# Side-chain replacements in a minibinder for DndE

The site on the bacterial DNA sulfur modification protein DndE posed a problem of mixed chemistry. Its largely helical surface set aliphatic and aromatic side chains among charged and polar ones, so a binder had to cover nonpolar patches while accommodating groups that interact well with water. All structures and effects on binding described here came from computation, and none was tested experimentally.

Target sequence: MKIPLETIRIGQQGKEQLLKLRRSTGIEHWNVLCRWAFCASIKEKTAPPPFQQKVDGGVEMTWKVFAGDQSEVYAALSWLRSQQDGFPNTVEGAANCFRAHLHRGLRFLASGKKKKSISELVVEWL

Starting binder sequence: MSKSEIIRQKYIIEPMEIYLYIDTKVELLEKFRDKPGFTEDDEKLLEDLKEQRAYYRKIVKKLLKQ

This is the structural model for those sequences.
């Protein structure tokens, strides 16, 4: 499947959520946190709300940096969930679905109430 | 949900979701393997997740060929 976007942009609110996550988990790299966030949102069966926030002043990474060795799988899943989650069957629709899941996932993870060990985080998010 | 949507969810979407979810968990556990608080139970979990990842990787590779 075609990658849904070449550049992933996360605005100031998303950056604050990433900083909170880095502090609480010790996970240093943005792409690792973003992969985790995306997967947390994808696990939720309901469609995410469309993402409409500003993306200025935050974090930027390429699709290649985000997906690493799993680029084809992340792209395929973005397209497949786009159809399930009510986005248009276009490259722009798949990109918007990806953004919606990424930002919902950041919100899910950042809303955690207490610092947890990495094993507790892994078990909780299974 | 229509019958075709249920089949697509169960046999196409869910295996890819599970694969990526497991892959992120393996990455997290491996990153923290040598840090304080990593237990023998965590080691067993890591090994189990790697086996599950290998299983789902086979499924996902077949799906991506289509």
């Amino acid at each position: 499947m075609k990658i849904p976007l070449e550049t992933i942009r996360i605005g100031q609110q998303g950056k604050e959520q990433l900083l909170k996550l880095r502090r609480s988990t010790g996970i240093e790299h943005w792409n690792v946190l973003c992969r985790w966030a995306f997967c947390a949102s994808i696990k939720e069966k309901t469609a995410p709300p469309p993402f409409q926030q500003k993306v200025d002043g935050g974090v930027e990474m390429t699709w290649k940096v985000f997906a690493g060795d799993q680029s084809e799988v992340y792209a395929a899943l973005s397209w497949l969930r786009s159809q399930q989650d009510g986005f248009p069957n276009t490259v722009e629709g798949a990109a918007n679905c990806f953004r919606a899941h990424l930002h919902r996932g950041l919100r899910f993870l950042a809303s955690g109430k207490k610092k947890k060990s990495i094993s507790e985080l892994v078990v909780e998010w299974l | 949900m229509s019958k075709s949507e249920i089949i697509r969810q169960k046999y196409i979407i869910e295996p890819m979701e599970i694969y990526l979810y497991i892959d992120t968990k393996v990455e997290l556990l491996e990153k923290f393997r040598d840090k304080p608080g990593f237990t023998e139970d965590d080691e067993k979990l890591l090994e189990d997740l790697k086996e599950q990842r290998a299983y789902y990787r086979k499924i996902v590779k077949k799906l991506l060929k289509q």

The binder was a 66-residue, two-helix minibinder. Its first helix ran along the site from target Gln84 to target Ile27, while the second made fewer contacts. In each trial, a script introduced three replacements into the running best, initially the starting design. They were carried forward only if the prediction improved.

Trial 1. With Ser4Ala, Phe32Tyr and Arg57Lys introduced, predicted affinity held about steady. Near the end of the first helix, Tyr32 hydrogen-bonded to the backbone of target Gly26 and stayed against Ile118, but lost the phenylalanine's nonpolar contact with target Gly26 and Ile27. These changes may have offset each other. Binder positions 4 and 57 had no lasting target contact before or after.

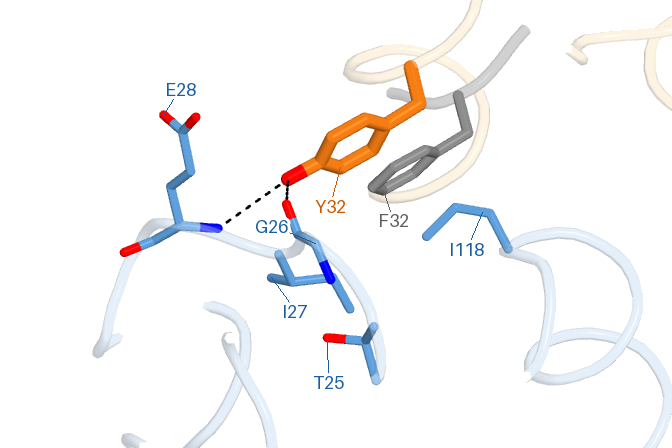
Phe32Tyr near target Gly26, Ile27 and Ile118, with the old side chain in gray, the new one in orange and target residues in blue. Only one of the repeated predictions is pictured each time, with dashes for its possible hydrogen bonds; the description keeps to bonds found in a majority of the models.

Trial 2. Arg8His, Leu29Arg and Leu49Phe left the design a weaker binder in the model. His8 only grazed target Leu80, against which the arginine had rested, and Phe49 lost the leucine's marginal contacts. Arg29 still met target Val122, but placing a charge beside that nonpolar residue may have been costly. Binder Asp42 also lost its hydrogen bond to target Ser119.

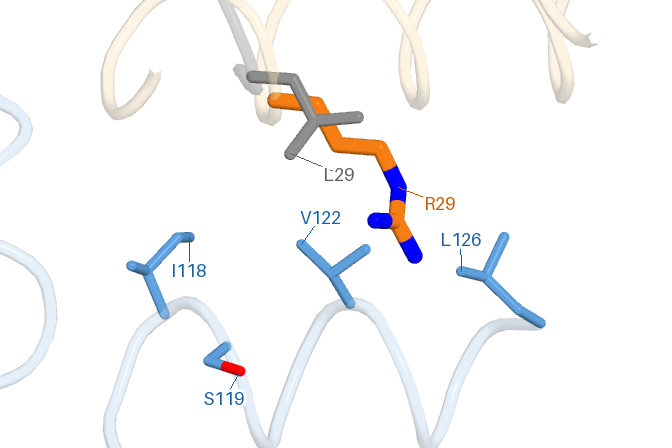
Leu29Arg with target Ile118, Ser119, Val122 and Leu126.

Trial 3. The Gln9Asn, Glu17Ile and Tyr19Phe variant had a tighter predicted grip on the target and became the running best. Asn9 preserved the hydrogen bond to target Gln84. Ile17 gave up salt bridges to target Lys45 and Arg81 and lay against Ile42 and Lys43, while binder Ile13 took over its contact with target Leu77. Phe19 lost the hydroxyl's bond to target Gln70 but still covered Gln70 and Val73. Nonpolar contact may have compensated for exposed polar bonds, although no replacement could be credited alone.

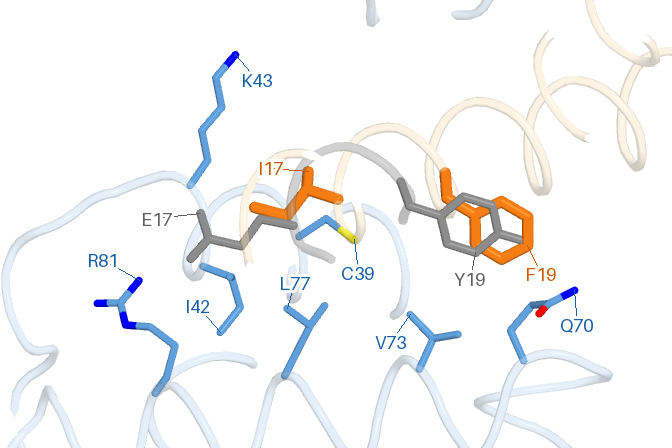
Glu17Ile and Tyr19Phe with target Ile42, Lys43, Gln70, Val73 and Arg81.

Trial 4. Compared with the running best, the binder carrying Arg8Asn, Met16Tyr and Leu64Tyr showed a large loss of predicted affinity. Asn8 no longer reached target Gln84, and binder Asn9 lost its hydrogen bond there. Tyr16 kept the methionine's target partners, Val73, Ala76, Leu77 and Leu80, and Tyr64 stayed beside target Glu72. The contacts hardly explained so large a loss, though a rigid, hydroxyl-bearing ring may have suited the aliphatic patch less than flexible methionine.

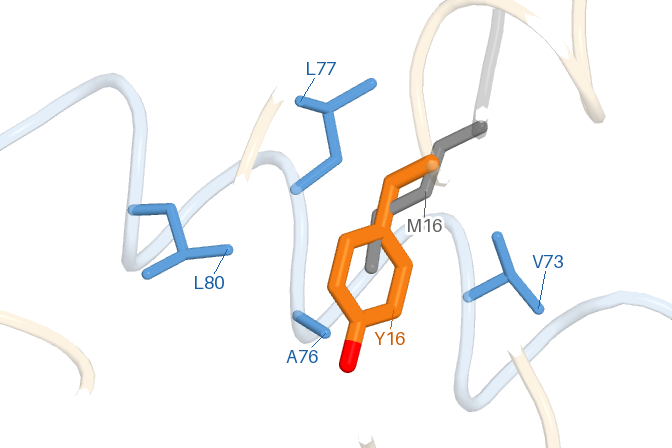
Met16Tyr with target Val73, Ala76, Leu77 and Leu80.

Trial 5. The model suggested that Met16Ile, Tyr21Ile and Lys31Ile had little effect on recognition of the target. The shorter Ile16 retained only target Leu77. Ile21 left target Cys39 and Trp125 for Lys43, keeping Leu126. Ile31 settled against target Val32, whereas the lysine had merely brushed His29, and this may have balanced the losses.

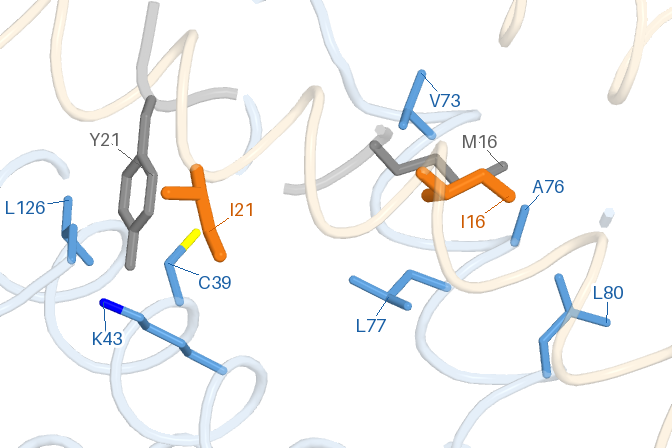
Tyr21Ile and Met16Ile with target Cys39, Lys43, Val73, Leu77 and Leu126.

Trial 6. For Ile13Leu, Leu49Thr and Arg57Lys, the predicted outcome was a loss of affinity. Leu13 met the same target residues as isoleucine: Leu77, Leu80 and Arg81. The second-helix replacements removed only faint contacts, and binder Lys25 lost a hydrogen bond to the backbone of target Val122. Altered shape at position 13 or poorer packing between the binder's helices was possible, but neither was established.

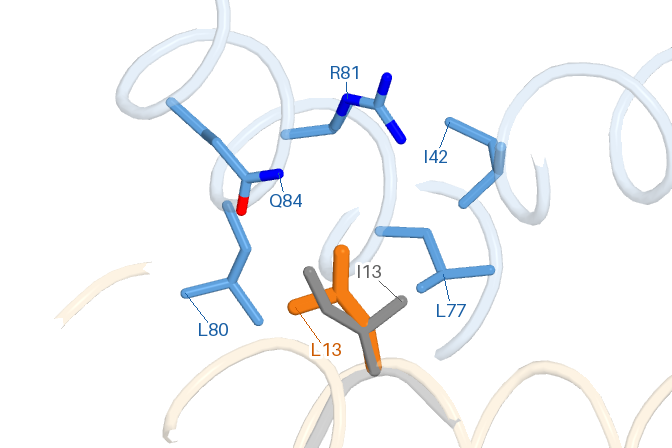
Ile13Leu with target Leu77, Leu80 and Arg81.

Trial 7. With Arg8His, Ile13Thr and Asp23Ala introduced, computed affinity fell. His8 lost contact with target Gln84. Thr13 kept target Leu77 and Leu80, exchanging contact with Arg81 for a hydrogen bond to Gln84. Ala23, lacking a carboxylate, lost both the aspartate's hydrogen bond and its packing with target Gln70, a plausible source of the decline.

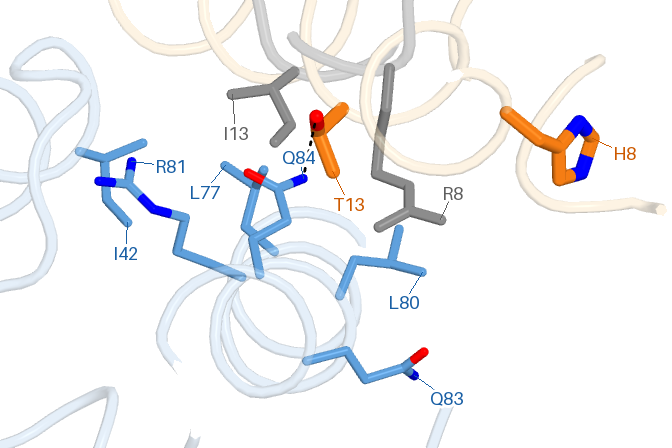
Ile13Thr and Arg8His with target Leu77, Leu80, Arg81 and Gln84.

Trial 8. Ile17Glu, Tyr21Ile and Lys25Arg left an about equally good binder, according to the prediction. Glu17 restored the salt bridges to target Lys45 and Arg81. Ile21 lost target Trp125 and gained Lys43, while Arg25 added a hydrogen bond to the backbone of target Trp125. Position 17 thus appeared able to use either the charged or the nonpolar features of its surroundings.

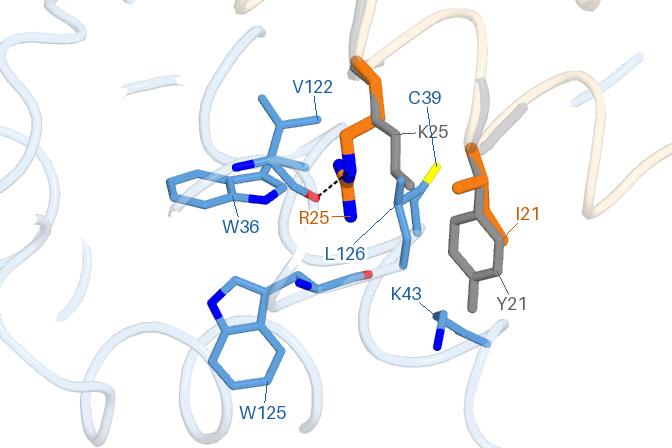
Lys25Arg and Tyr21Ile with target Cys39, Val122, Trp125 and Leu126, the old binder superimposed on the new pose.

Trial 9. The modeled grip of the Leu20Met, Tyr21Ile and Arg57Ile variant was far looser than before. At the center of the interface, Met20 left target Gln70 and reached Phe38 and Leu77. Ile21 retained only target Leu126, and Ile57 lost a faint contact with target Gln70. Since Ile21 had been tolerated earlier, the longer methionine may have fitted poorly despite its added contacts, although Ile57 could also have contributed.

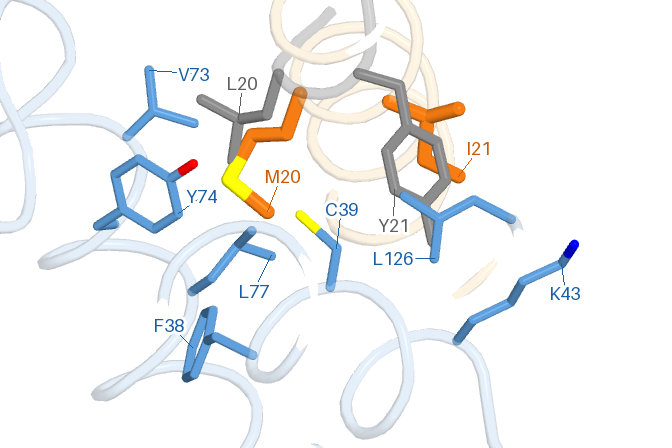
Leu20Met and Tyr21Ile with target Phe38, Cys39, Val73, Tyr74, Leu77 and Leu126.

Trial 10. Relative to the running best, the binder carrying Pro15Ala, Thr24Asp and Ile59Glu lost predicted affinity. Asp24 kept the threonine's contact with target Trp36, hydrogen-bonded to it and formed a salt bridge with target Arg35. Stripping water from the carboxylate may have cost more than these bonds returned. Binder positions 15 and 59 stayed clear of the target but could have affected the fold.

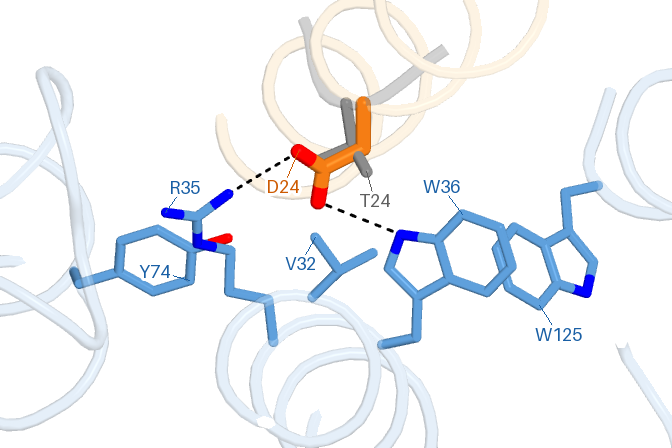
Thr24Asp with target Val32, Arg35 and Trp36.

Trial 11. The model indicated that Asn9Ala, Lys25Leu and Leu45Phe left recognition essentially unchanged. Ala9 could not hydrogen-bond to target Gln84. Leu25 stayed against target Val122 but lost the bond to its backbone and the contact with Leu126, while Phe45 lost touch with target Val122. These peripheral interactions therefore seemed dispensable.

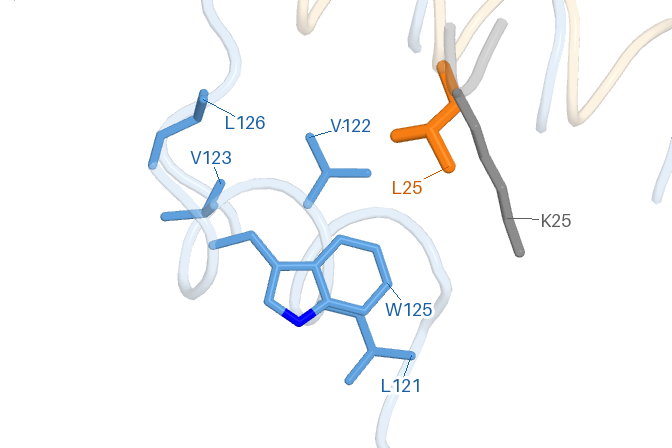
Lys25Leu with target Val122, Trp125 and Leu126.

Trial 12. Ile17Pro, Lys25Arg and Leu49Gln gave a large predicted loss of affinity. The binder adopted a different pose, with Pro17 against target Val73 and Tyr74 instead of Ile42 and Lys43. Neither Arg25 nor Gln49 kept a stable target contact. Proline lacks the backbone hydrogen that a helix needs and may have distorted the binding helix.

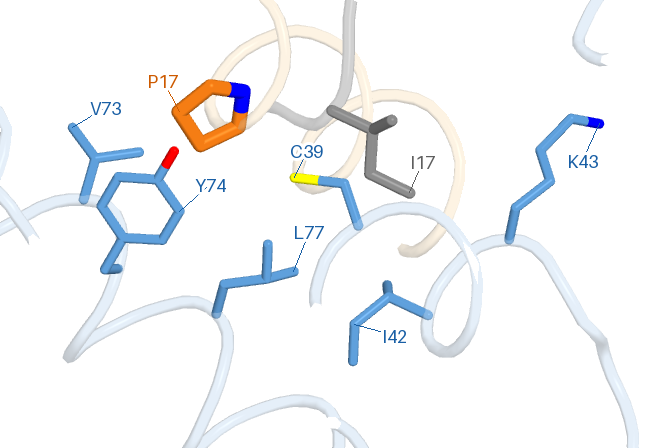
Ile17Pro with target Ile42, Lys43, Val73 and Tyr74.

Trial 13. With Ile12Thr, Phe32Tyr and Glu47Gln introduced, predicted affinity rose, and this variant became the running best. Thr12 lost a slight contact with target Leu80, Tyr32 left target Ile118 to skim Glu28 and His29, and position 47 remained away from the target. Elsewhere, binder Met1, Ile6 and Thr24 gained contact with target Arg81, Lys45 and Arg35, respectively. The replaced residues' own contacts did not explain the gain, which may have reflected a better-seated helix.

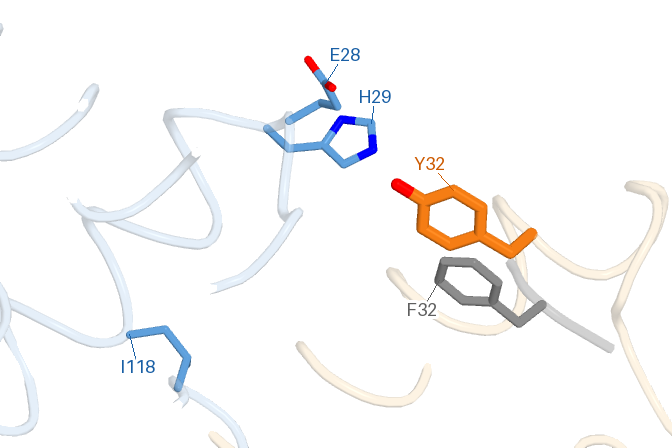
Phe32Tyr with target Glu28, His29 and Ile118.

Trial 14. Tyr21Ile, Leu29Met and Lys31Asn were predicted to leave a weaker binder. Ile21 kept target Cys39 and Trp125 but lost Trp36 and Val122, which the larger ring had reached. Asn31 lost the lysine's contact with target His29. Met29 newly touched target Val122, apparently without making up the difference.

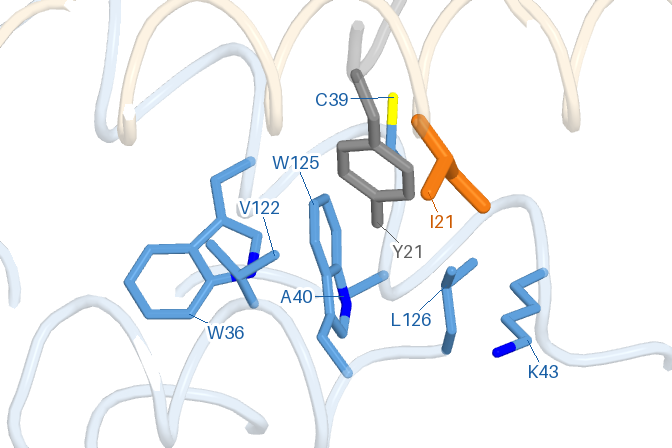
Tyr21Ile with target Trp36, Cys39, Val122 and Trp125.

Trial 15. The computed grip of the Ile13Thr, Tyr21Ile and Arg57Lys variant was about as tight as before. Thr13 again traded target Arg81 for a hydrogen bond to Gln84, and Lys57 gained one to target Gln70. Ile21 shifted from target Trp36, Val122 and Trp125 toward Lys43 and Leu126. The new bonds may have offset lost packing, and the result suggested that Thr13 had not caused the decline in trial 7 by itself.

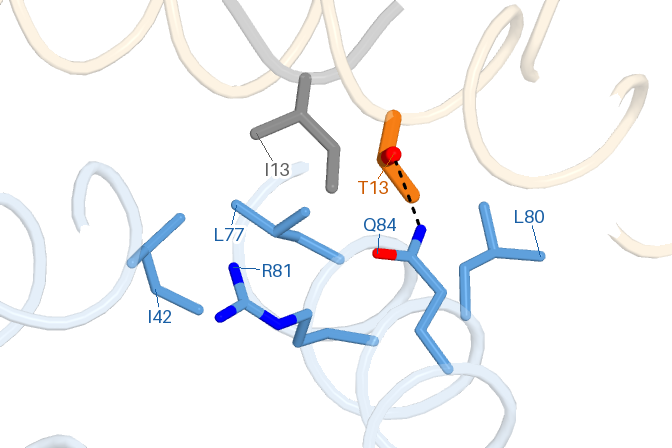
Ile13Thr with target Leu77, Leu80, Arg81 and Gln84.

Trial 16. Against the running best, the binder carrying Tyr21Ile, Leu29Met and Gly37Glu showed lower predicted affinity. Ile21 shifted as in trial 15, and Met29 again met target Val122. Position 37, in the loop between the binder's helices, touched no target residue, though losing glycine may have strained the turn. The resemblance to trial 14 also cast suspicion on pairing Ile21 with Met29.

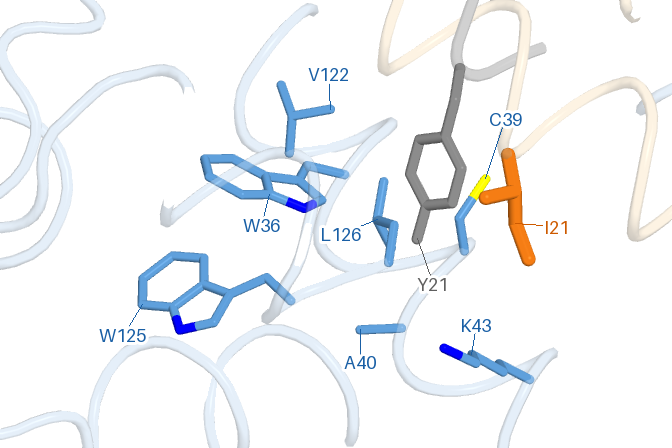
Tyr21Ile with target Trp36, Cys39, Lys43, Trp125 and Leu126.

Trial 17. The model suggested that Lys31Asn, Arg57Lys and Lys65Ala greatly hindered recognition. Asn31 lost target His29 and only grazed Val32, while binder positions 57 and 65 had no lasting contact before or after. Short, polar asparagine may have suited this edge less than lysine or isoleucine, but the contacts did not account for the size of the loss.

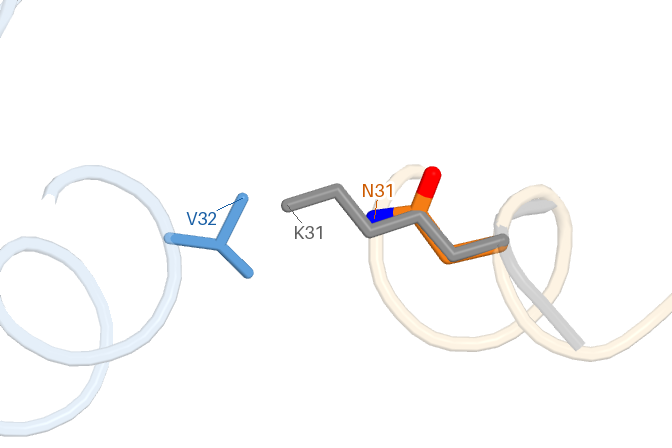
Lys31Asn with target Val32, the old binder superimposed on the new pose.

The best design overall came from trial 13 and carried Gln9Asn, Ile12Thr, Glu17Ile, Tyr19Phe, Phe32Tyr and Glu47Gln. It was predicted to bind better than the starting design, and its interface was modeled with confidence.

Final binder sequence: MSKSEIIRNKYTIEPMIIFLYIDTKVELLEKYRDKPGFTEDDEKLLQDLKEQRAYYRKIVKKLLKQ

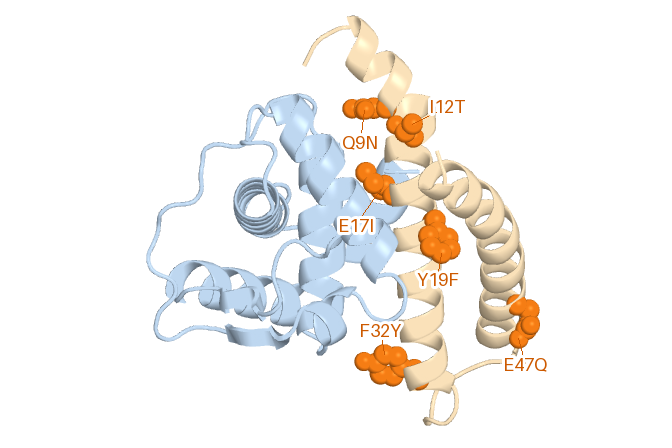
The final complex, with the target in pale blue, the binder in pale orange and side chains that differ from the start as orange spheres.

Although no replacement was tested alone, the predictions favored an intact helix with a mainly nonpolar face. Binder Ile13, Met16, Phe19 and Leu20 covered the target surface from Gln70 to Arg81, Ile17 met target Ile42 and Lys43, and Tyr21 spanned target Trp36, Cys39, Val122 and Trp125. Polar partners lined this face: binder Asn9 for target Gln84, Asp23 for target Gln70, and Thr24 and Glu27 for target Arg35, with Lys31 against target His29.

In some combinations, the predictions tolerated alanine at binder position 9, threonine at 13, glutamate at 17 and isoleucine at 16, 21 or 31. They most strongly disfavored variants containing Tyr16, Pro17 or Met20, and also disfavored those with His8, Ala23, Asp24, Asn31, or Arg or Met at 29. Additional salt bridges and contacts did not reliably improve predicted binding, which appeared to depend more on how well the helix face fitted the site.